The binder covers one face of a helix, together with neighbouring loops and the end of a strand, on a winged helix-turn-helix transcriptional regulator from Bacillota. This surface mixes charged and polar side chains with small hydrophobic patches.

Target sequence: MSGDEAGVNNGDDIRDDSDTDIEANSKKILNAISAEPKATQKRLAEATGLSTRTISREIKNLRDSGIICRIGSDRSGFWKINNCKG

Starting binder, a 91-residue minibinder: PSREEIENTFIGYIKLFALLMRRLRARSDKDIRYLARRLVNNIFDFLREMRAEISDKTIRNFLIRELRKRFSERVVRIFMEAFSEVVKERQ

Co-folded model of the target and the binder:
């Protein structure tokens, strides 16, 4: 008899917090970028209350998906949401 | 932010919806609706934070137009039903 914890293991063990938190974290980052396009990742961490590790991970996900891009350098550039062709 | 920046952020949320559908494997109408409701609430929270004065009708028409560029009519319908539900809940 397998541990019949399918219902428990489907959500409770991990809760998949990183995946369910992606939406909440992405919301905070998009709103912060809309307000402060020149923000560095460190500034975004301060503005959102997220750790720098979380910011780095979520920024990578948003960049890789084409949702945001950085124009210029990480130190002196700025973020764009969508419209990354220009 | 300008109207253009607000509209680009809406498109950002639409792209996030596509990303999350993929990552969370949202295939059933129920799962897609649940995710859509969360994204719609995020859009309204964003507009509130920006103190944007854009009518629900204008937002709805923009979202329909942009969603149709990226999703099937089934998914667009589910999203916009969720939009209507959230609007009622926020009144």
């Amino acid at each position: 008899m397998s541990g019949d914890e399918a219902g428990v293991n489907n959500g409770d063990d991990i809760r998949d917090d990183s995946d369910t938190d992606i939406e909440a974290n992405s919301k905070k980052i998009l709103n912060a970028i809309s307000a402060e396009p020149k923000a560095t990742q460190k500034r975004l961490a301060e503005a959102t209350g997220l750790s720098t590790r979380t910011i780095s991970r979520e920024i990578k996900n948003l960049r890789d998906s084409g949702i945001i891009c950085r124009i210029g350098s990480d130190r002196s550039g700025f973020w764009k949401i969508n419209n990354c062709k220009g | 932010p300008s109207r253009e920046e607000i509209e680009n952020t809406f498109i950002g949320y639409i792209k996030l919806f596509a990303l999350l559908m993929r990552r969370l494997r949202a295939r059933s109408d129920k799962d897609i609706r649940y995710l859509a409701r969360r994204l719609v609430n995020n859009i309204f929270d964003f507009l509130r934070e920006m103190r944007a004065e854009i009518s629900d009708k204008t937002i709805r028409n923009f979202l329909i137009r942009e969603l149709r560029k990226r999703f099937s009519e089934r998914v667009v319908r589910i999203f916009m039903e969720a939009f209507s539900e959230v609007v009622k809940e926020r009144q």

The binder's first helix runs across the target from Asn82 and Ser34 to Asp19, while its second lies beside target Glu23, Lys27 and Asn31. All structures and binding outcomes here are computed predictions, not measurements. Each step mutates the incumbent, the best binder so far.

Step 1 pairs I11H with K15T and is predicted to impair binding. In the first helix, His11 rests against target Asn82 as isoleucine did. Thr15 still touches target Ile67 but lacks lysine's hydrogen bonds to Asn82 and the Gly66 backbone, and binder Asn8 also loses its bond to Asn82. Threonine's short reach or its poor fit to helices may matter, but its effect cannot be separated from histidine's.

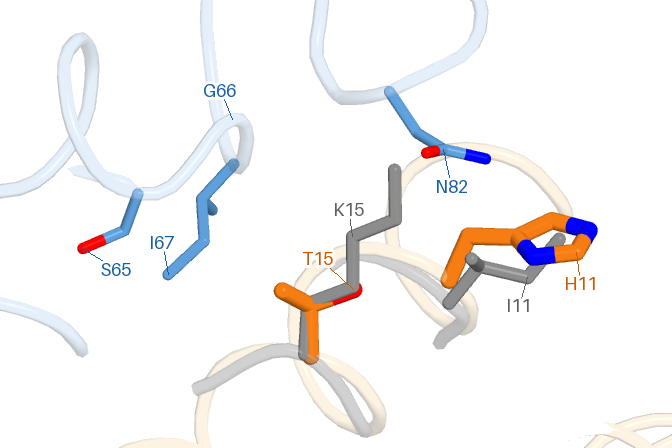
K15T and I11H near target Gly66, Ile67 and Asn82, with old side chains gray, new ones orange and target residues blue. Each close-up shows one of several predicted models, with close polar atoms joined by dashes; the text counts only contacts that most of the models share.

Step 2, E4D with F46K, leaves the binder far less likely to bind, by the model, and without a reliable placement on the target. Binder Glu4 only grazed target Asn83, whereas Phe46, in the second helix, lay against target Asn31 and Ser34. Trading that flat ring for a flexible, charged chain is the likelier cause.

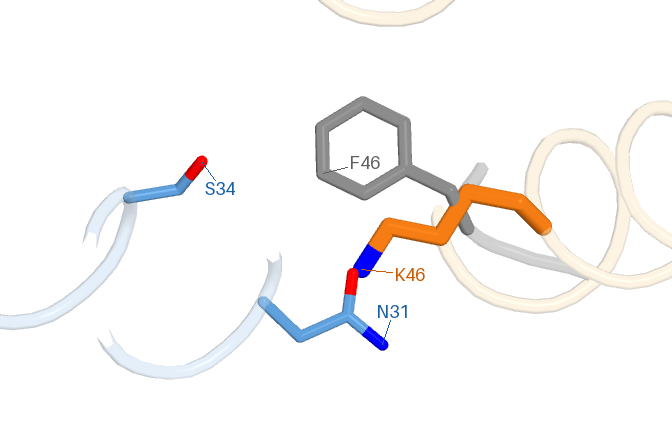
F46K beside target Asn31 and Ser34.

Step 3 combines Y13R and F46I and is predicted to be strongly deleterious. No trustworthy complex emerges. Tyr13, in the binder's first helix, covered target Lys27 and Leu30 and hydrogen-bonded to Asn31. Arginine would bring positive charge near that lysine, and isoleucine removes the ring at position 46, so either could be responsible.

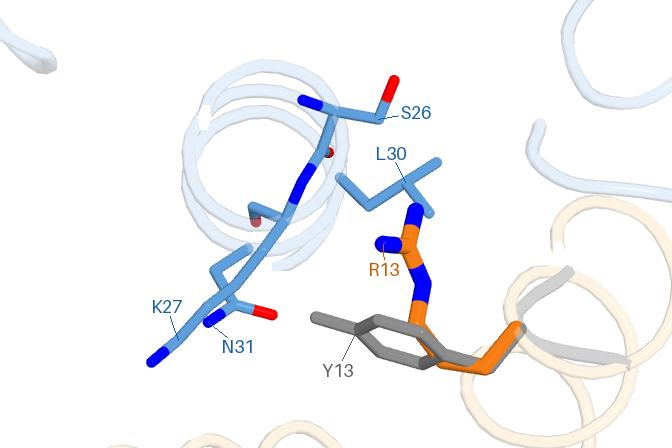
Y13R, overlaid on the earlier pose, with target Lys27, Leu30 and Asn31.

Step 4 introduces K15M and L20M, which are predicted to improve binding, and both enter the incumbent. Met15 keeps the contact with target Ile67 but gives up lysine's hydrogen bonds, and binder Asn8 again loses its bond to Asn82. Met20 only brushes target Ile22, where leucine lay against Ile22 and Glu23. The thinner contacts do not explain the gain, although a long nonpolar chain may suit Ile67. These same hydrogen bonds vanished in step 1, so their loss alone is a poor explanation for that result.

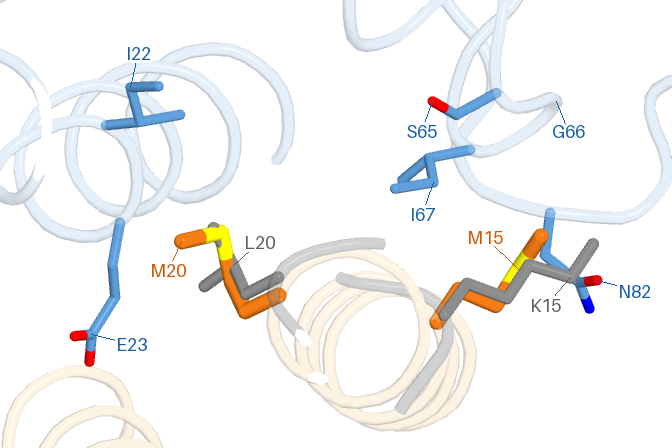
K15M and L20M with target Ile22, Glu23, Ile67 and Asn82.

Step 5, P1S with I11S, is predicted to impair binding severely. The binder's N-terminal residue loses its faint contact with target Ser34, Ser11 still meets target Asn82, and binder Asn42 stops hydrogen-bonding to target Glu23. Serine offers less nonpolar surface than isoleucine, but these modest changes hardly account for so large a drop.

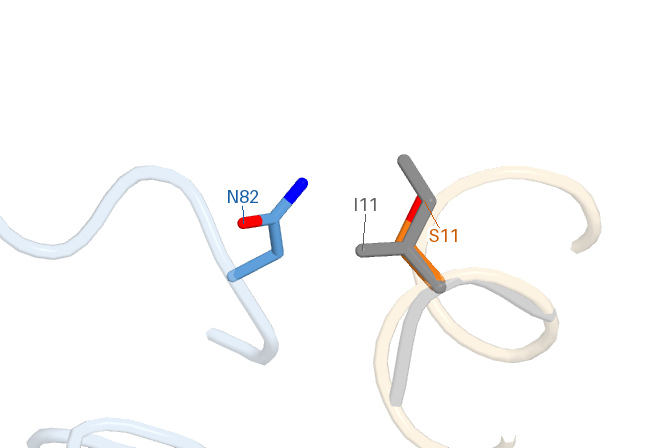
I11S beside target Asn82, with the old binder overlaid on the new pose.

Step 6 brings together E5F, L19M and F46N, and the result is much less likely to bind, by the model. Its position on the target is uncertain. Binder Glu5 skimmed target Ser34 and Pro37, and Leu19 leaned on target Ser65. The ring at position 46 is missing again, though the other mutations may contribute.

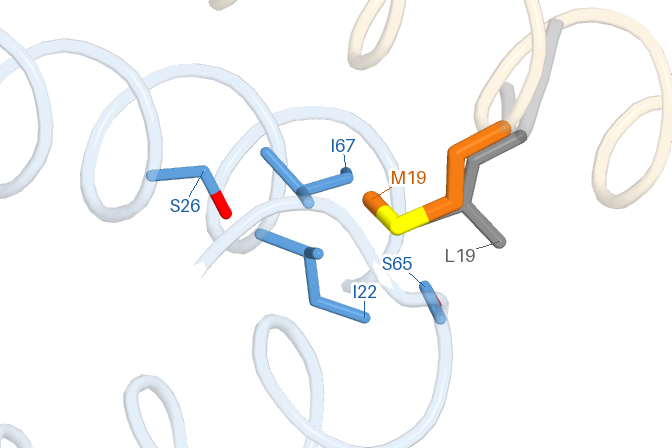
L19M among target Ile22, Ser26, Ser65 and Ile67.

In step 7, A18G and F46S are predicted to be highly deleterious, and the model cannot place the binder with confidence. Ala18 had no lasting contact with the target, but glycine could loosen the first helix. Serine is probably too small to cover target Asn31 and Ser34 as Phe46 did.

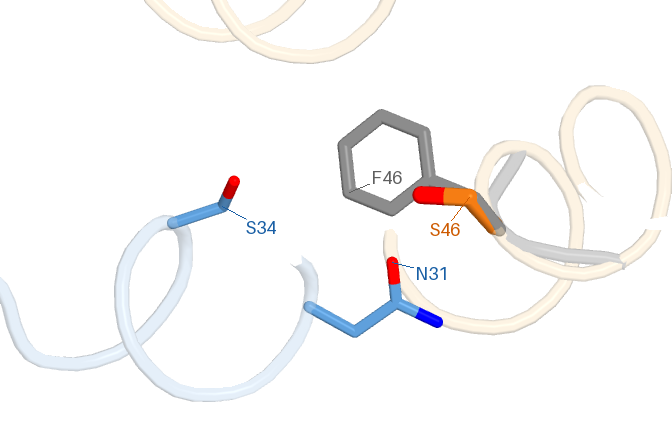
F46S, overlaid on the earlier pose, with target Asn31 and Ser34.

Step 8 makes R38H and M50S in the second helix and is predicted to impair binding greatly, leaving no dependable complex. Binder Arg38 lay along target Glu23 and formed a salt bridge with it, while Met50 lightly touched target Asn31 and Ala35. Histidine, shorter and mostly uncharged, is unlikely to preserve that bridge, though M50S may share the blame.

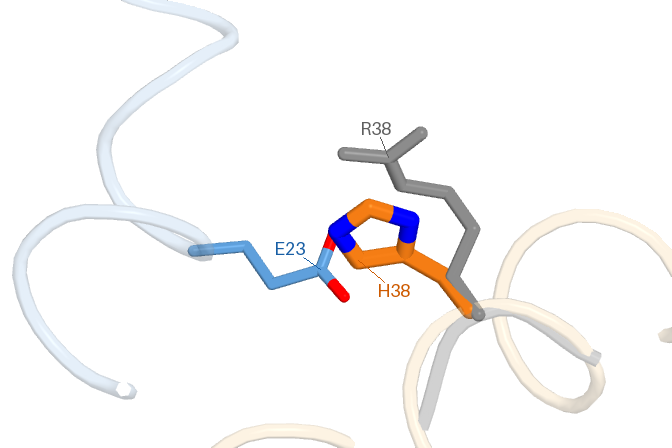
R38H, overlaid on the earlier pose, beside target Glu23.

Step 9, comprising N8D, M15K and I59V, is predicted to be very deleterious, and the docking becomes unreliable. Binder Asn8 grazed target Ile81, Asn82 and Asn83, Met15 contacted target Ile67, and Ile59, in the third helix, made no regular contact. The starting binder docked with Lys15, so that reversion alone seems an insufficient explanation.

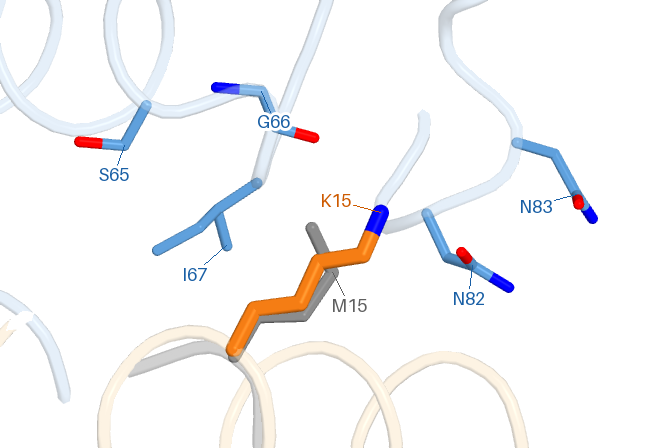
M15K, overlaid on the earlier pose, near target Gly66, Ile67 and Asn82.

Step 10 applies L19A and M50N, making the binder far less likely to bind, by the model. Ala19 scarcely reaches target Ser65, Asn50 loses methionine's light contacts, and the salt bridge from binder Asp45 to target Lys27 disappears. Removing nonpolar bulk from both helices may unsettle the way they sit.

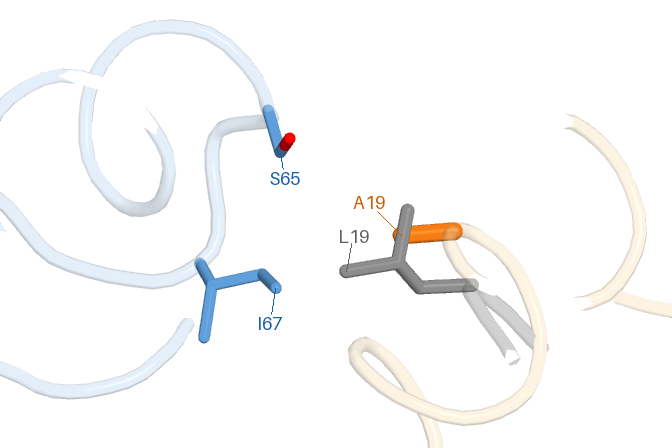
L19A near target Ser65 and Ile67.

Step 11, T9I with L19I, is predicted to impair binding sharply. Binder Thr9 hydrogen-bonded to target Ser34, whereas Ile9, lacking a hydroxyl, contacts target Leu30, which binder Tyr13 no longer covers. Ile19 meets target Ile67 instead of Ser65. The new hydrophobic contacts apparently do not repay what they displace.

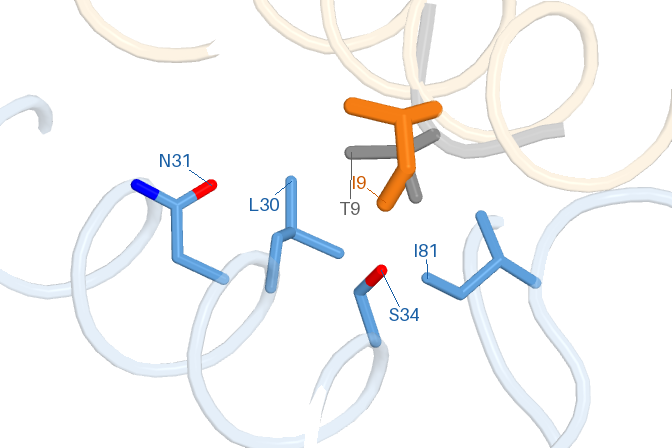
T9I among target Leu30, Asn31, Ser34 and Ile81.

Step 12 tests F46L alone, and it is predicted to be strongly deleterious. Leucine loses target Ser34 and only grazes Asn31, and binder Asp45 loses its salt bridge to target Lys27. With the position isolated, hydrophobicity alone appears insufficient. The ring's size and shape probably matter, consistent with every earlier replacement here.

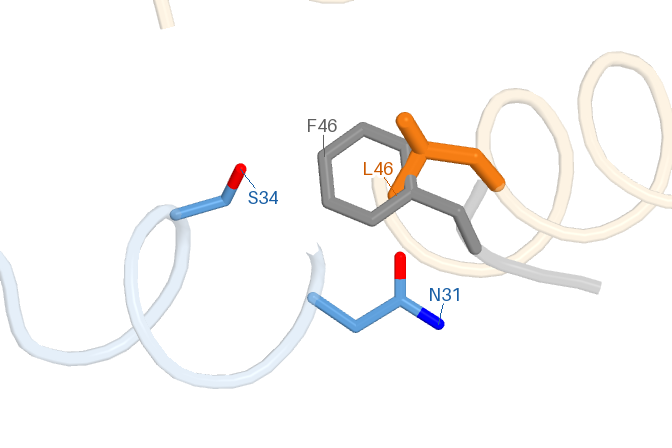
F46L beside target Asn31 and Ser34.

With Y13Q alone, step 13 yields a binder much less likely to bind, by the model, and no convincing complex. Glutamine can form hydrogen bonds, but it offers no ring to lay over target Leu30 and the hydrocarbon stem of Lys27. That suggests tyrosine's value lies mainly in its aromatic surface.

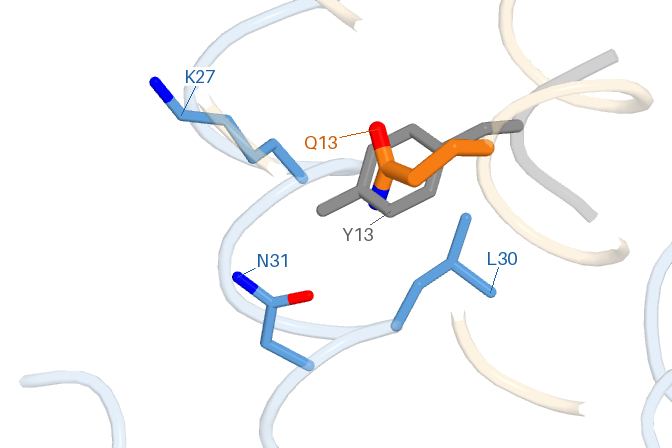
Y13Q with target Lys27, Leu30 and Asn31.

Step 14 combines E5Q, R23Y and R70L and is predicted to impair binding. In the incumbent, Arg23 only skims target Ile22 and Asn61. Tyr23 settles against target Asp19 and Ile22, and binder Met20 gains contact with Glu23. Gln5 keeps glutamate's faint contacts, while Leu70 loses arginine's slight touch on target Asn82. The added packing does not explain the decline, but removing positive charge near an acidic stretch might.

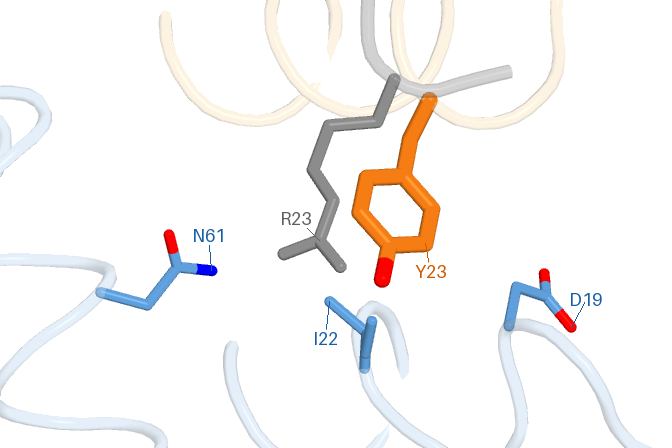
R23Y near target Asp19, Ile22 and Asn61.

Step 15 makes the single mutation R38D, which is predicted to be severely deleterious. The model finds no secure docking. Aspartate puts a short, negative side chain where arginine paired with target Glu23, probably turning attraction into repulsion.

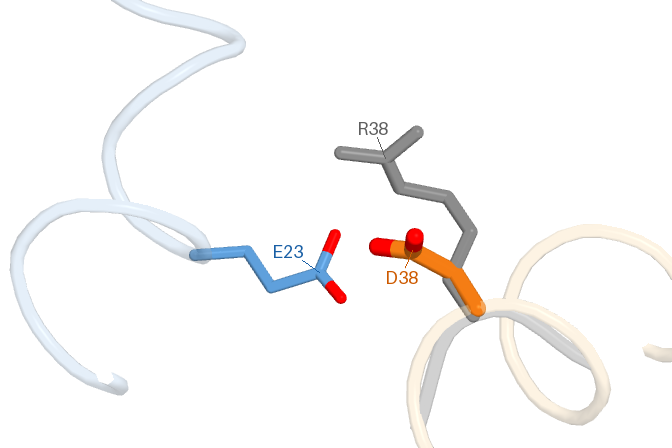
R38D, overlaid on the earlier pose, beside target Glu23.

In step 16, N8Q, I11S and N42E are predicted to impair binding heavily, again without a credible complex. Binder Asn42 hydrogen-bonded to target Glu23 and lay against Lys27, so glutamate there may be repelled by Glu23. Asn8 and Ile11 both bordered target Asn82, however, and I11S also featured in step 5, so the cause remains open.

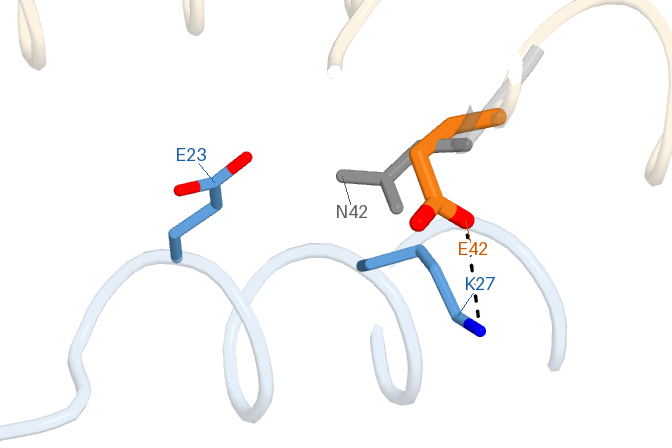
N42E with target Glu23 and Lys27.

Step 17 introduces L24R alone, which is predicted to be beneficial and joins the incumbent. Leu24, in the first helix, had no persistent target contact in the previous incumbent. Arginine reaches target Asp19 and hydrogen-bonds to Thr20, and a long, positive chain plausibly suits this acidic region. Binder Met20 gains contact with target Glu23, although Tyr13 slips off target Leu30 and Asn42 loses its bond to Glu23.

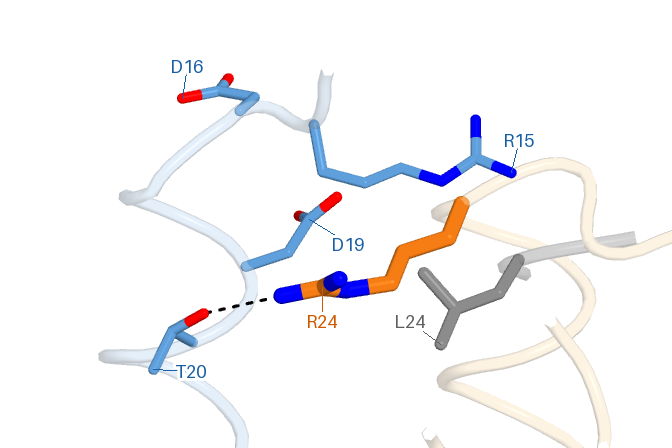
L24R near target Arg15, Asp16, Asp19 and Thr20.

Step 18 combines P1L, Y13F and L39H. The variant is more likely to bind, by the model, and becomes the incumbent. Leu1 rests on target Ser34 and His39 on target Glu23, firming up previously marginal contacts. Phe13 gives up the hydrogen bond to target Asn31 but keeps Lys27 and regains Leu30, while binder Glu49 now bonds to Asn31. No single mutation can be credited, but tyrosine's hydroxyl appears dispensable in this setting.

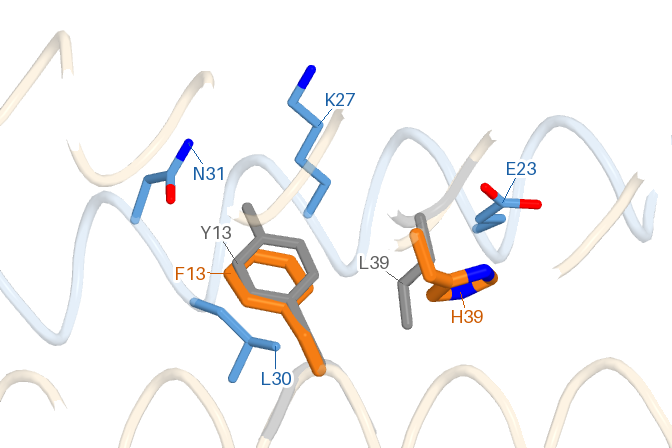
Y13F and L39H with target Glu23, Lys27, Leu30 and Asn31.

This incumbent is the best design overall, carrying P1L, Y13F, K15M, L20M, L24R and L39H. It is predicted to be far more likely to bind than the starting design, and its interface is modelled with confidence.

Final binder: LSREEIENTFIGFIMLFALMMRRRRARSDKDIRYLARRHVNNIFDFLREMRAEISDKTIRNFLIRELRKRFSERVVRIFMEAFSEVVKERQ

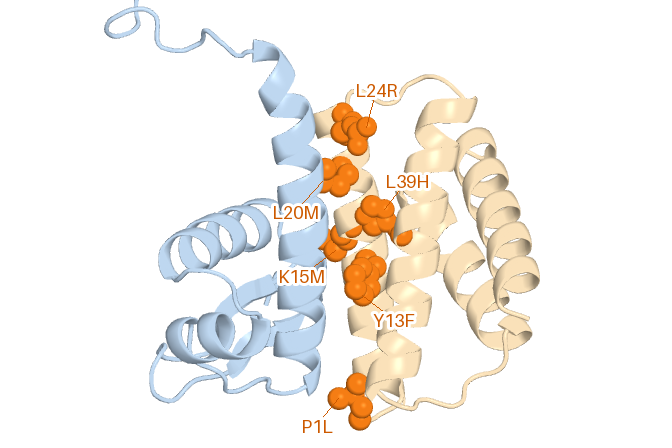
The final complex, with the target pale blue, the binder pale orange and side chains that differ from the start as orange spheres.

Against this target, the predictions favor aromatic rings at binder position 13, over target Lys27 and Leu30, and position 46, beside target Ser34. They also favor positive charge facing the acidic end of the target's helix, with binder Arg38 at Glu23 and Arg23 and Arg24 near Asp19. Single mutations support the choices at 13, 24, 38 and 46.

Around these, the favored binder pairs Asp45 with target Lys27 and places hydrogen-bonding side chains at 8, 9, 42 and 49, facing target Asn82, Ser34, Lys27 and Asn31 respectively. It keeps sizeable nonpolar residues at 11, 15, 19, 20 and 50, though the evidence for these comes only from combined mutations. The predictions argue against removing either ring, even for leucine at 46, against placing an acid opposite target Glu23 and, more tentatively, against shrinking the nonpolar side chains along the interface.